User: How can a binder grip a helix whose exposed methionine and leucines lie among lysines, arginine and glutamates? It has to cover greasy surface without stranding charges. The target is a cobalt transporter from Bacillota, and the binder is a 66-residue minibinder.

Target: MHLIKDENGNVIPHGSDHHHDHEHGHEHCGSCNSDCQGNCTDEVVALLNYMLSHNEHHAEELDQMAENLEKLGMPDAAKTIKEGVADFKKGNMRLGLALTLVKEHLKEA

Starting binder: QSLPEELVALFERFLDEFPDSDDLDEIADEFMSLFARMQRRGYGVTERIERRFERLVDRYERLRAQ

Structure prediction before any mutation:
């Protein structure tokens, strides 16, 4: 797990045992030589997949926040957040389709 | 999960969560086009995966007929 955010929300990529900081095994293939072409494309797919998984987790957190706001007596804000989460989830599904298109294209090559 | 299974699962989630989307036809067309391409390219689409996808197309067709 090497696409990990630090405490400030910065993404710290983590994809290889050679790229490594304190999140264990980070990456970055800092420079690719002539034989990294397949490795770079695999890393792109992994990064996209990680970002989508991360976005789905954020959507769940925002839904939980909206539920908490309802309990605190702020139903209008909660409703607005839930509507925003629905938009976010749809965008994430479009990005999931884009990832599927990328995977399909790479398999053809 | 195989790539066809990933596609079918994503289409199912879309129909479950956004059955009234303004872009339902556009997105469904993209799913169907990609699934057909996977079948042509021999992705090992099993009979089970085909049945799942057909059920989702039936759901989509009913949604658009409303």

Advisor: The binder sets two helices and adjoining loops against that surface. All structures and binding outcomes here come from computation, not measurement. Each variant is compared with the reference, the best design so far. Replacements are always in the binder, and the residues they contact are the target's.

User: Imagine a variant differing only by E17V, F18D and S21Y. How would its affinity compare?

Advisor: E17 touches target M93, loop residue F18 lies against A86, K89, K90 and M93, and S21 hydrogen-bonds to K90. Predicted affinity is far lower. No reliable bound arrangement emerges, so explanations are inferences, but aspartate probably cannot replace the ring's packing.

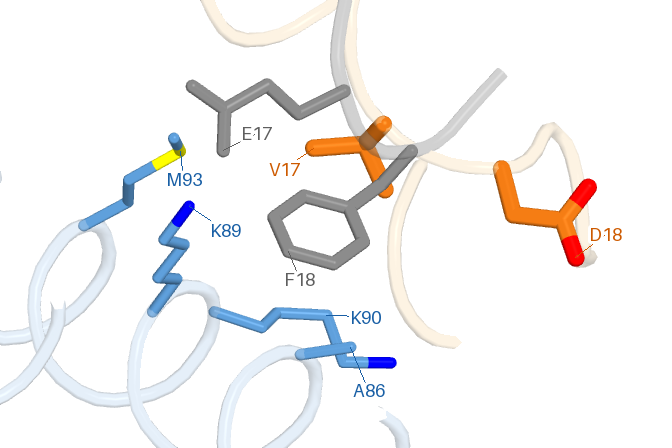
F18D and E17V overlaid on the reference pose, with old side chains gray, new ones orange, and target A86, K89, K90 and M93 blue. In every panel, a dashed line is a polar contact in that particular model; only those that persist from model to model count as bonds in the text.

User: Should L3A, E6R and Y43W go into affinity maturation?

Advisor: L3 touches T100, K103 and E104, E6 pairs with K103, and Y43 contacts E104 and K107. No; they are predicted to undermine binding. The new contacts are uncertain, though arginine may repel K103.

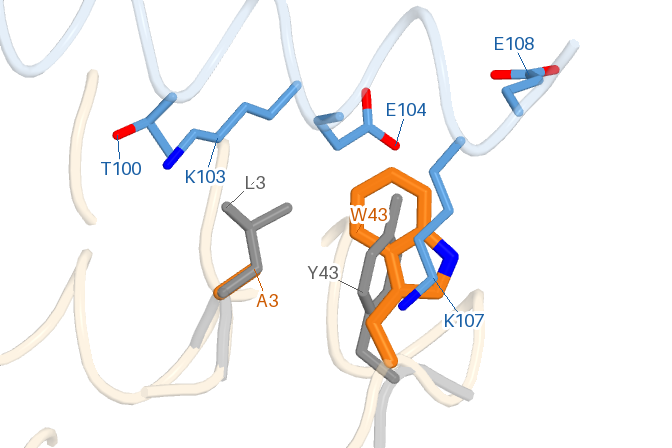
Y43W and L3A overlaid near target T100, K103, E104 and K107.

User: Can you tell me whether R13E with I27F damages the interface?

Advisor: R13 pairs with E56 and touches M93, while I27 meets R94. Yes, predicted binding suffers greatly. Charge reversal beside E56 or crowding by the ring could be responsible.

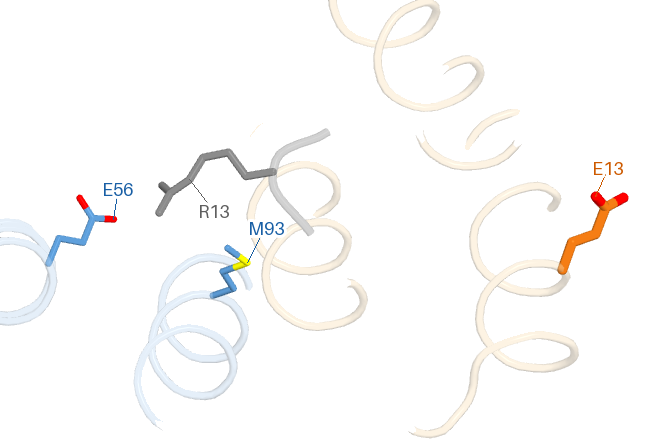
R13E overlaid near target E56 and M93.

User: Gain, loss or no change from I27R and R41E?

Advisor: In the second helix, I27 rests against R94, and R41 forms salt bridges with E104 and E108. A large predicted loss. Both replacements would bring like charges together.

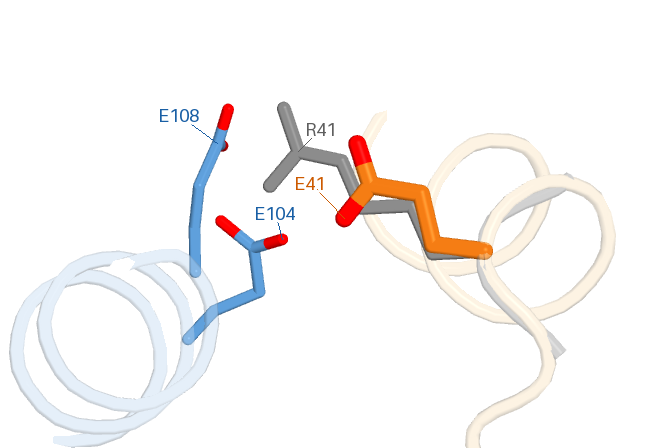
R41E overlaid near target E104 and E108.

User: What would you anticipate from E6Q, R13E and F14H?

Advisor: Along the first helix, E6 pairs with K103, R13 with E56, and F14 covers K90 and M93. A steep predicted decline, possibly from losing salt bridges while making a hydrophobic contact more polar.

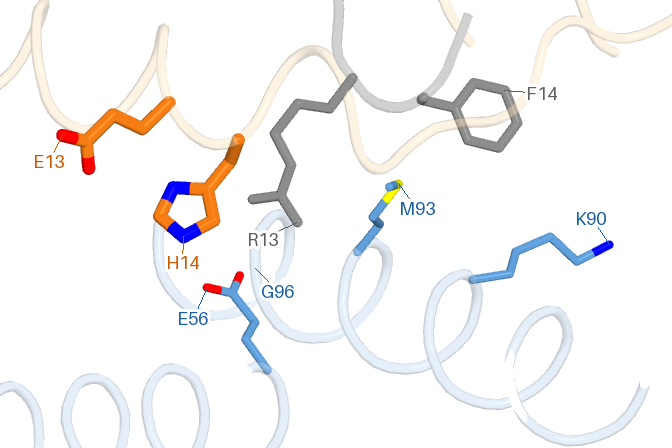
F14H and R13E overlaid near target E56, K90 and M93.

User: Do F18W, E26Q and Y43W make a better binder?

Advisor: F18 covers the patch around K89, E26 pairs with R94, and Y43 hydrogen-bonds to the E104 backbone. No, a far worse one, as modelled. The tryptophans may be too bulky, and glutamine lacks the charge that complements R94.

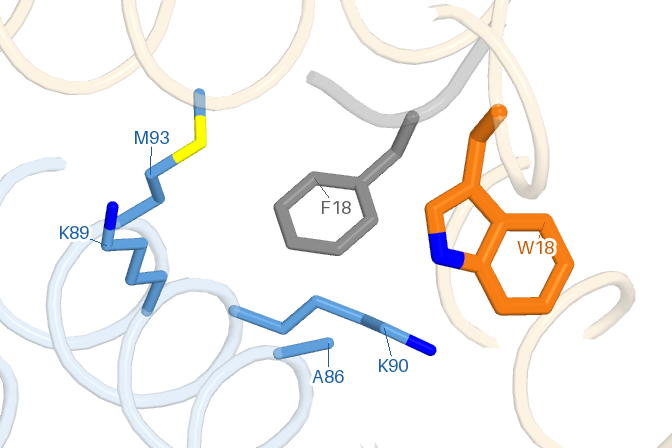
F18W beside target A86, K89, K90 and M93.

User: Suppose only I27S and R41P change. How does affinity compare?

Advisor: I27 contacts R94, and R41 reaches E104 and E108. Computed affinity is much lower. Serine offers little packing, while proline removes a charge and may disrupt the binder's helix.

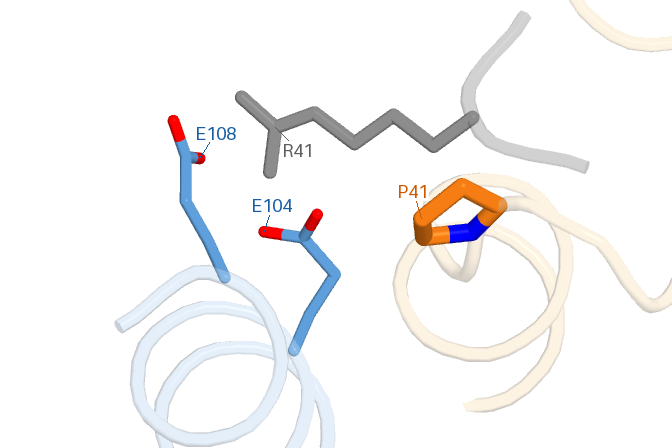
R41P overlaid near target E104 and E108.

User: Do L10Q and F18Q belong in a maturation round?

Advisor: L10 sits over M93, G96 and L97, and F18 shares M93. No; they are expected to weaken binding severely. Glutamines probably cover this nonpolar stretch poorly.

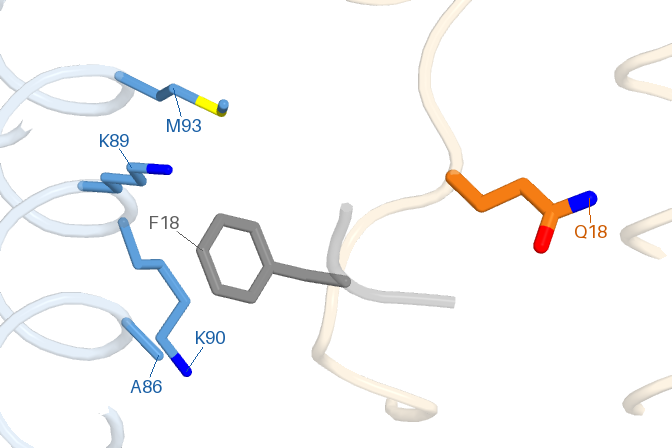
F18Q overlaid near target A86, K89, K90 and M93.

User: Would E6D, R13E and I27F harm the interface?

Advisor: Their present partners include K103, E56 and R94, respectively. Yes, modelled binding suffers badly. R13E and I27F already fare poorly together, and shortening the acid at position 6 brings no rescue.

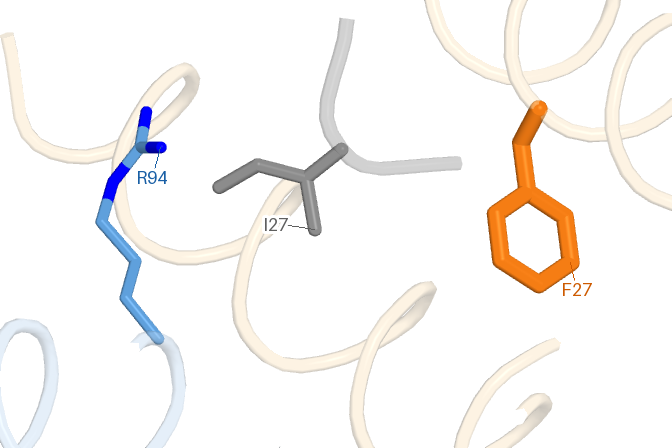
I27F overlaid near target R94.

User: Gain, loss or no change with E6R, F18H and M38V?

Advisor: E6 pairs with K103, F18 spans A86 to M93, and M38 only grazes T100. A large computed loss. Repulsion from K103 and a more polar ring are plausible causes.

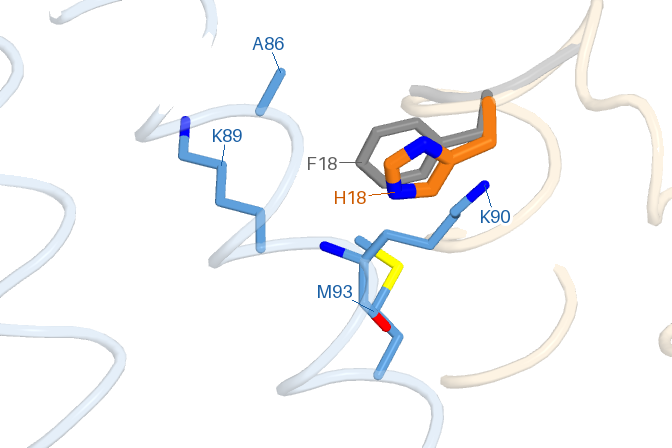
F18H overlaid near target A86, K89, K90 and M93.

User: What outcome would you expect from L10H, D23Q and R37H?

Advisor: L10 covers G96 and nearby side chains, D23 pairs with K90 and R94, and R37 with E104. A sharp predicted decline, perhaps because charge pairing weakens at both ends while the central packing changes.

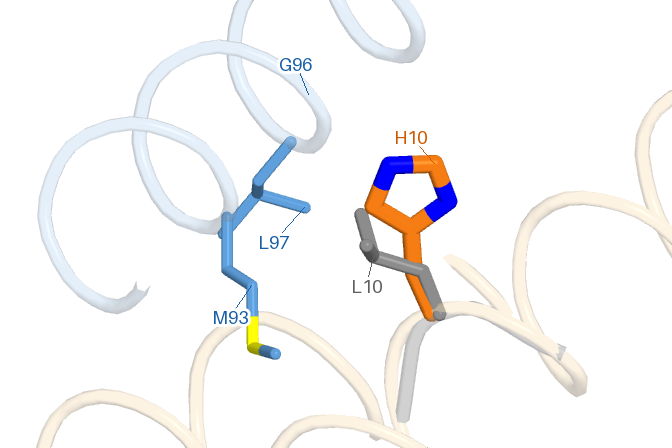
L10H overlaid near target M93, G96 and L97.

User: Is the binder better with L3D and F14K?

Advisor: L3 lies against T100, K103 and E104, and F14 against K90 and M93. No, it is predicted to be much worse. Hydrophobic contacts would give way to an acid near E104 and a base near K90.

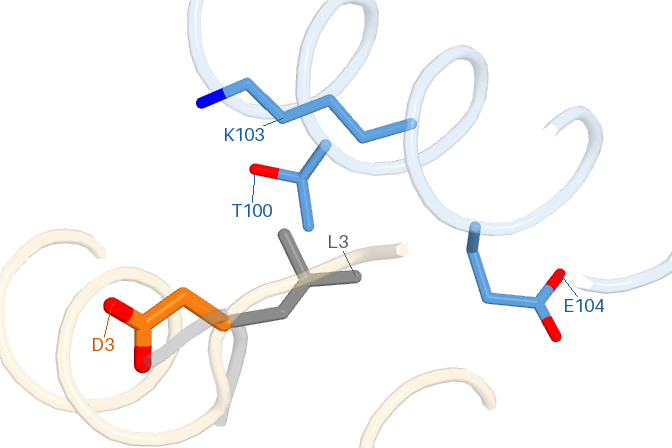
L3D overlaid near target T100, K103 and E104.

User: Picture the reference with just F18E and E26Y. How would affinity compare?

Advisor: F18 leans on A86, K89, K90 and M93, and E26 pairs with R94. Predicted affinity is lower. Glutamate might attract the lysines, but apparently not enough to offset removing the ring and a salt bridge.

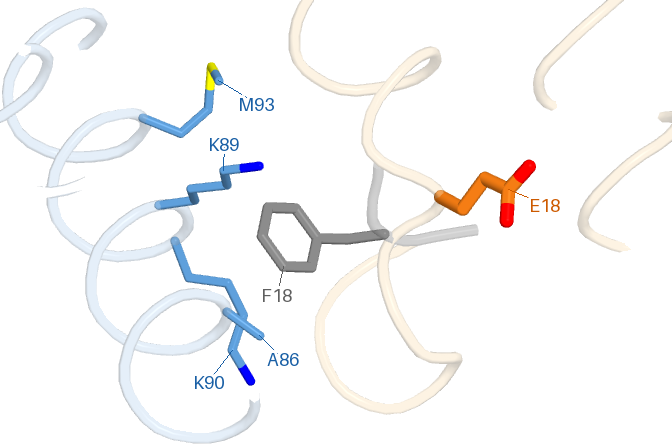
F18E beside target A86, K89, K90 and M93.

User: Should maturation include L7E and R41V?

Advisor: L7 touches T100, and R41 pairs with E104 and E108. No; predicted binding falls steeply. Glutamate may be costly to bury, and valine cannot complement the target's acids.

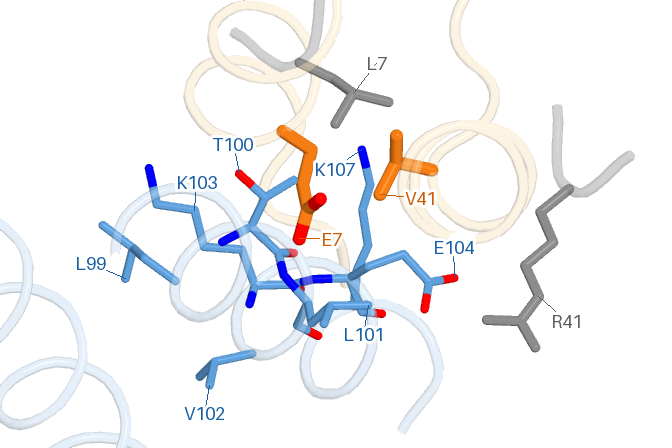
R41V and L7E overlaid near target T100, K103, E104 and K107.

User: Do L10V and F18E damage the interface?

Advisor: L10 and F18 both contact M93 and its surroundings. Yes, binding is expected to suffer heavily. A shorter side chain and a charged one probably leave that area poorly covered.

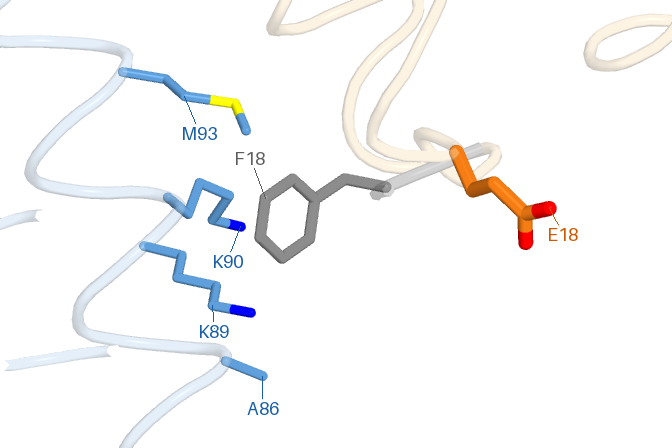
F18E overlaid near target A86, K89, K90 and M93.

User: Gain, loss or no change from L3S, F14R and I27L?

Advisor: L3 meets T100, K103 and E104, F14 meets K90 and M93, and I27 meets R94. A large predicted loss. Serine likely sacrifices packing and arginine may repel K90, while the effect of I27L cannot be separated.

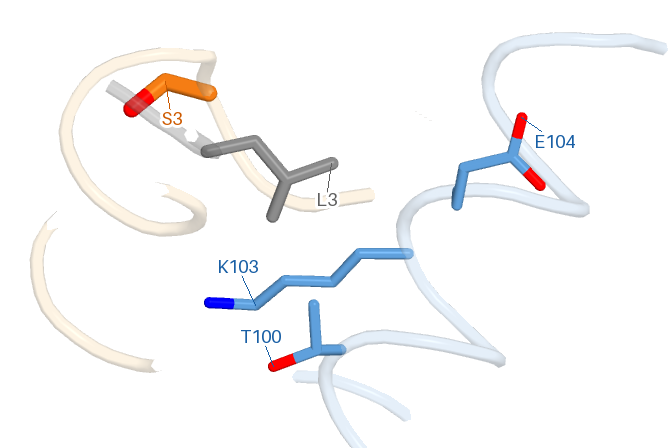
L3S overlaid near target T100, K103 and E104.

User: What would you anticipate from E30Q and Y43M?

Advisor: E30, in the second helix, lies against L97. Loop residue Y43 touches E104 and K107 and hydrogen-bonds to the E104 backbone. A large predicted improvement, so this variant becomes the reference.

Q30 still touches L97. M43 keeps both neighbours without the hydrogen bond, and binder R41 gains one to the K107 backbone. A neutral amide may sit more comfortably beside leucine than an acid does, and flexible methionine may let R41 settle. Neither replacement can be credited alone.

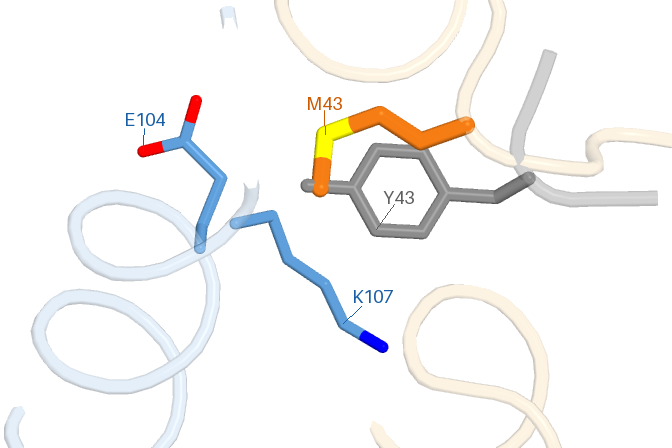
Y43M beside target E104 and K107.

User: Do L10R, D23I and I27L make this reference a better binder?

Advisor: L10 covers M93, G96 and L97, D23 pairs with K90 and R94, and I27 touches R94. Yes, predicted binding improves, and all three carry forward.

R10 lies over G96 and hydrogen-bonds to its backbone and to T100. I23 rests on K90, and L27 reaches M93 as well as R94. Binder D22 now pairs with K90, while F14 and S21 lose K90 and E17 loses M93. Glycine leaves backbone accessible, and arginine may have the reach to exploit it, unlike glutamine, histidine or valine. That remains an inference, since every replacement at position 10 has companions.

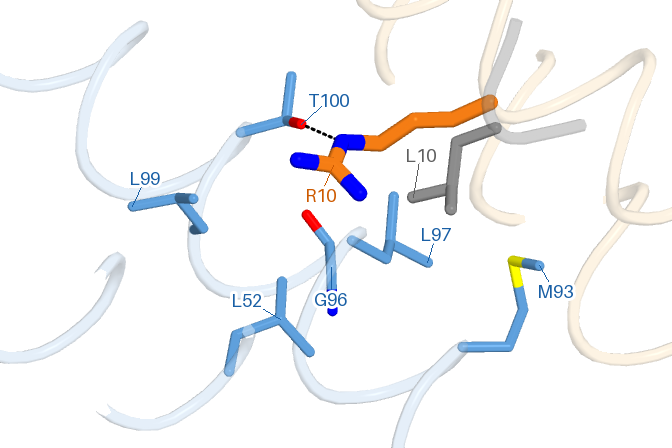
L10R beside target M93, G96, L97 and T100.

User: Which design is best overall?

Advisor: The one carrying L10R, D23I, I27L, E30Q and Y43M. It is predicted to bind far better than the start, with a confidently modelled interface.

Final binder: QSLPEELVARFERFLDEFPDSDILDELADQFMSLFARMQRRGMGVTERIERRFERLVDRYERLRAQ

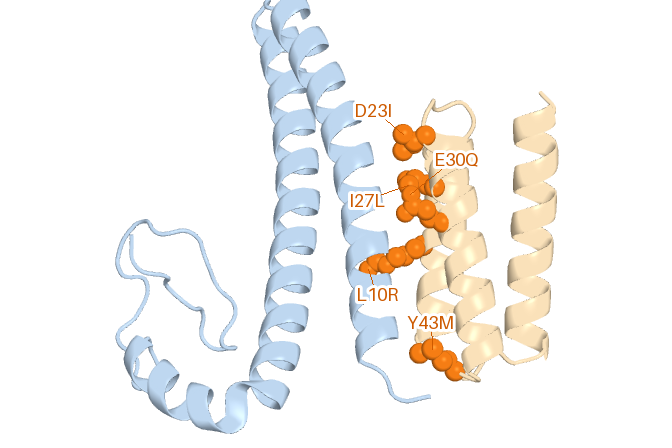
The whole final complex, with the target pale blue, the binder pale orange and changed side chains as orange spheres.

User: What does this target want from a binder?

Advisor: The predictions favor hydrophobic cover along the target helix, including the carbon stems of its charged residues. Binder F14, F18, I23 and L27 cover the region from K89 to R94, F31 meets L97, and L3, L7, L34 and M43 cover the stretch from T100 to K107. In the middle, the favored design places neutral Q30 beside L97 and a long hydrogen-bond donor, R10, over G96.

They also favor complementary charges around this strip: binder acids at 6, 22 and 26 for target K103, K90 and R94, and arginines at 37 and 41 for E104. They disfavor combinations that replace F14 or F18, shrink or charge L3, charge L7, remove R41 or bring like charges together. Because every variant combines replacements, these preferences are firmer for the combinations than for any single position.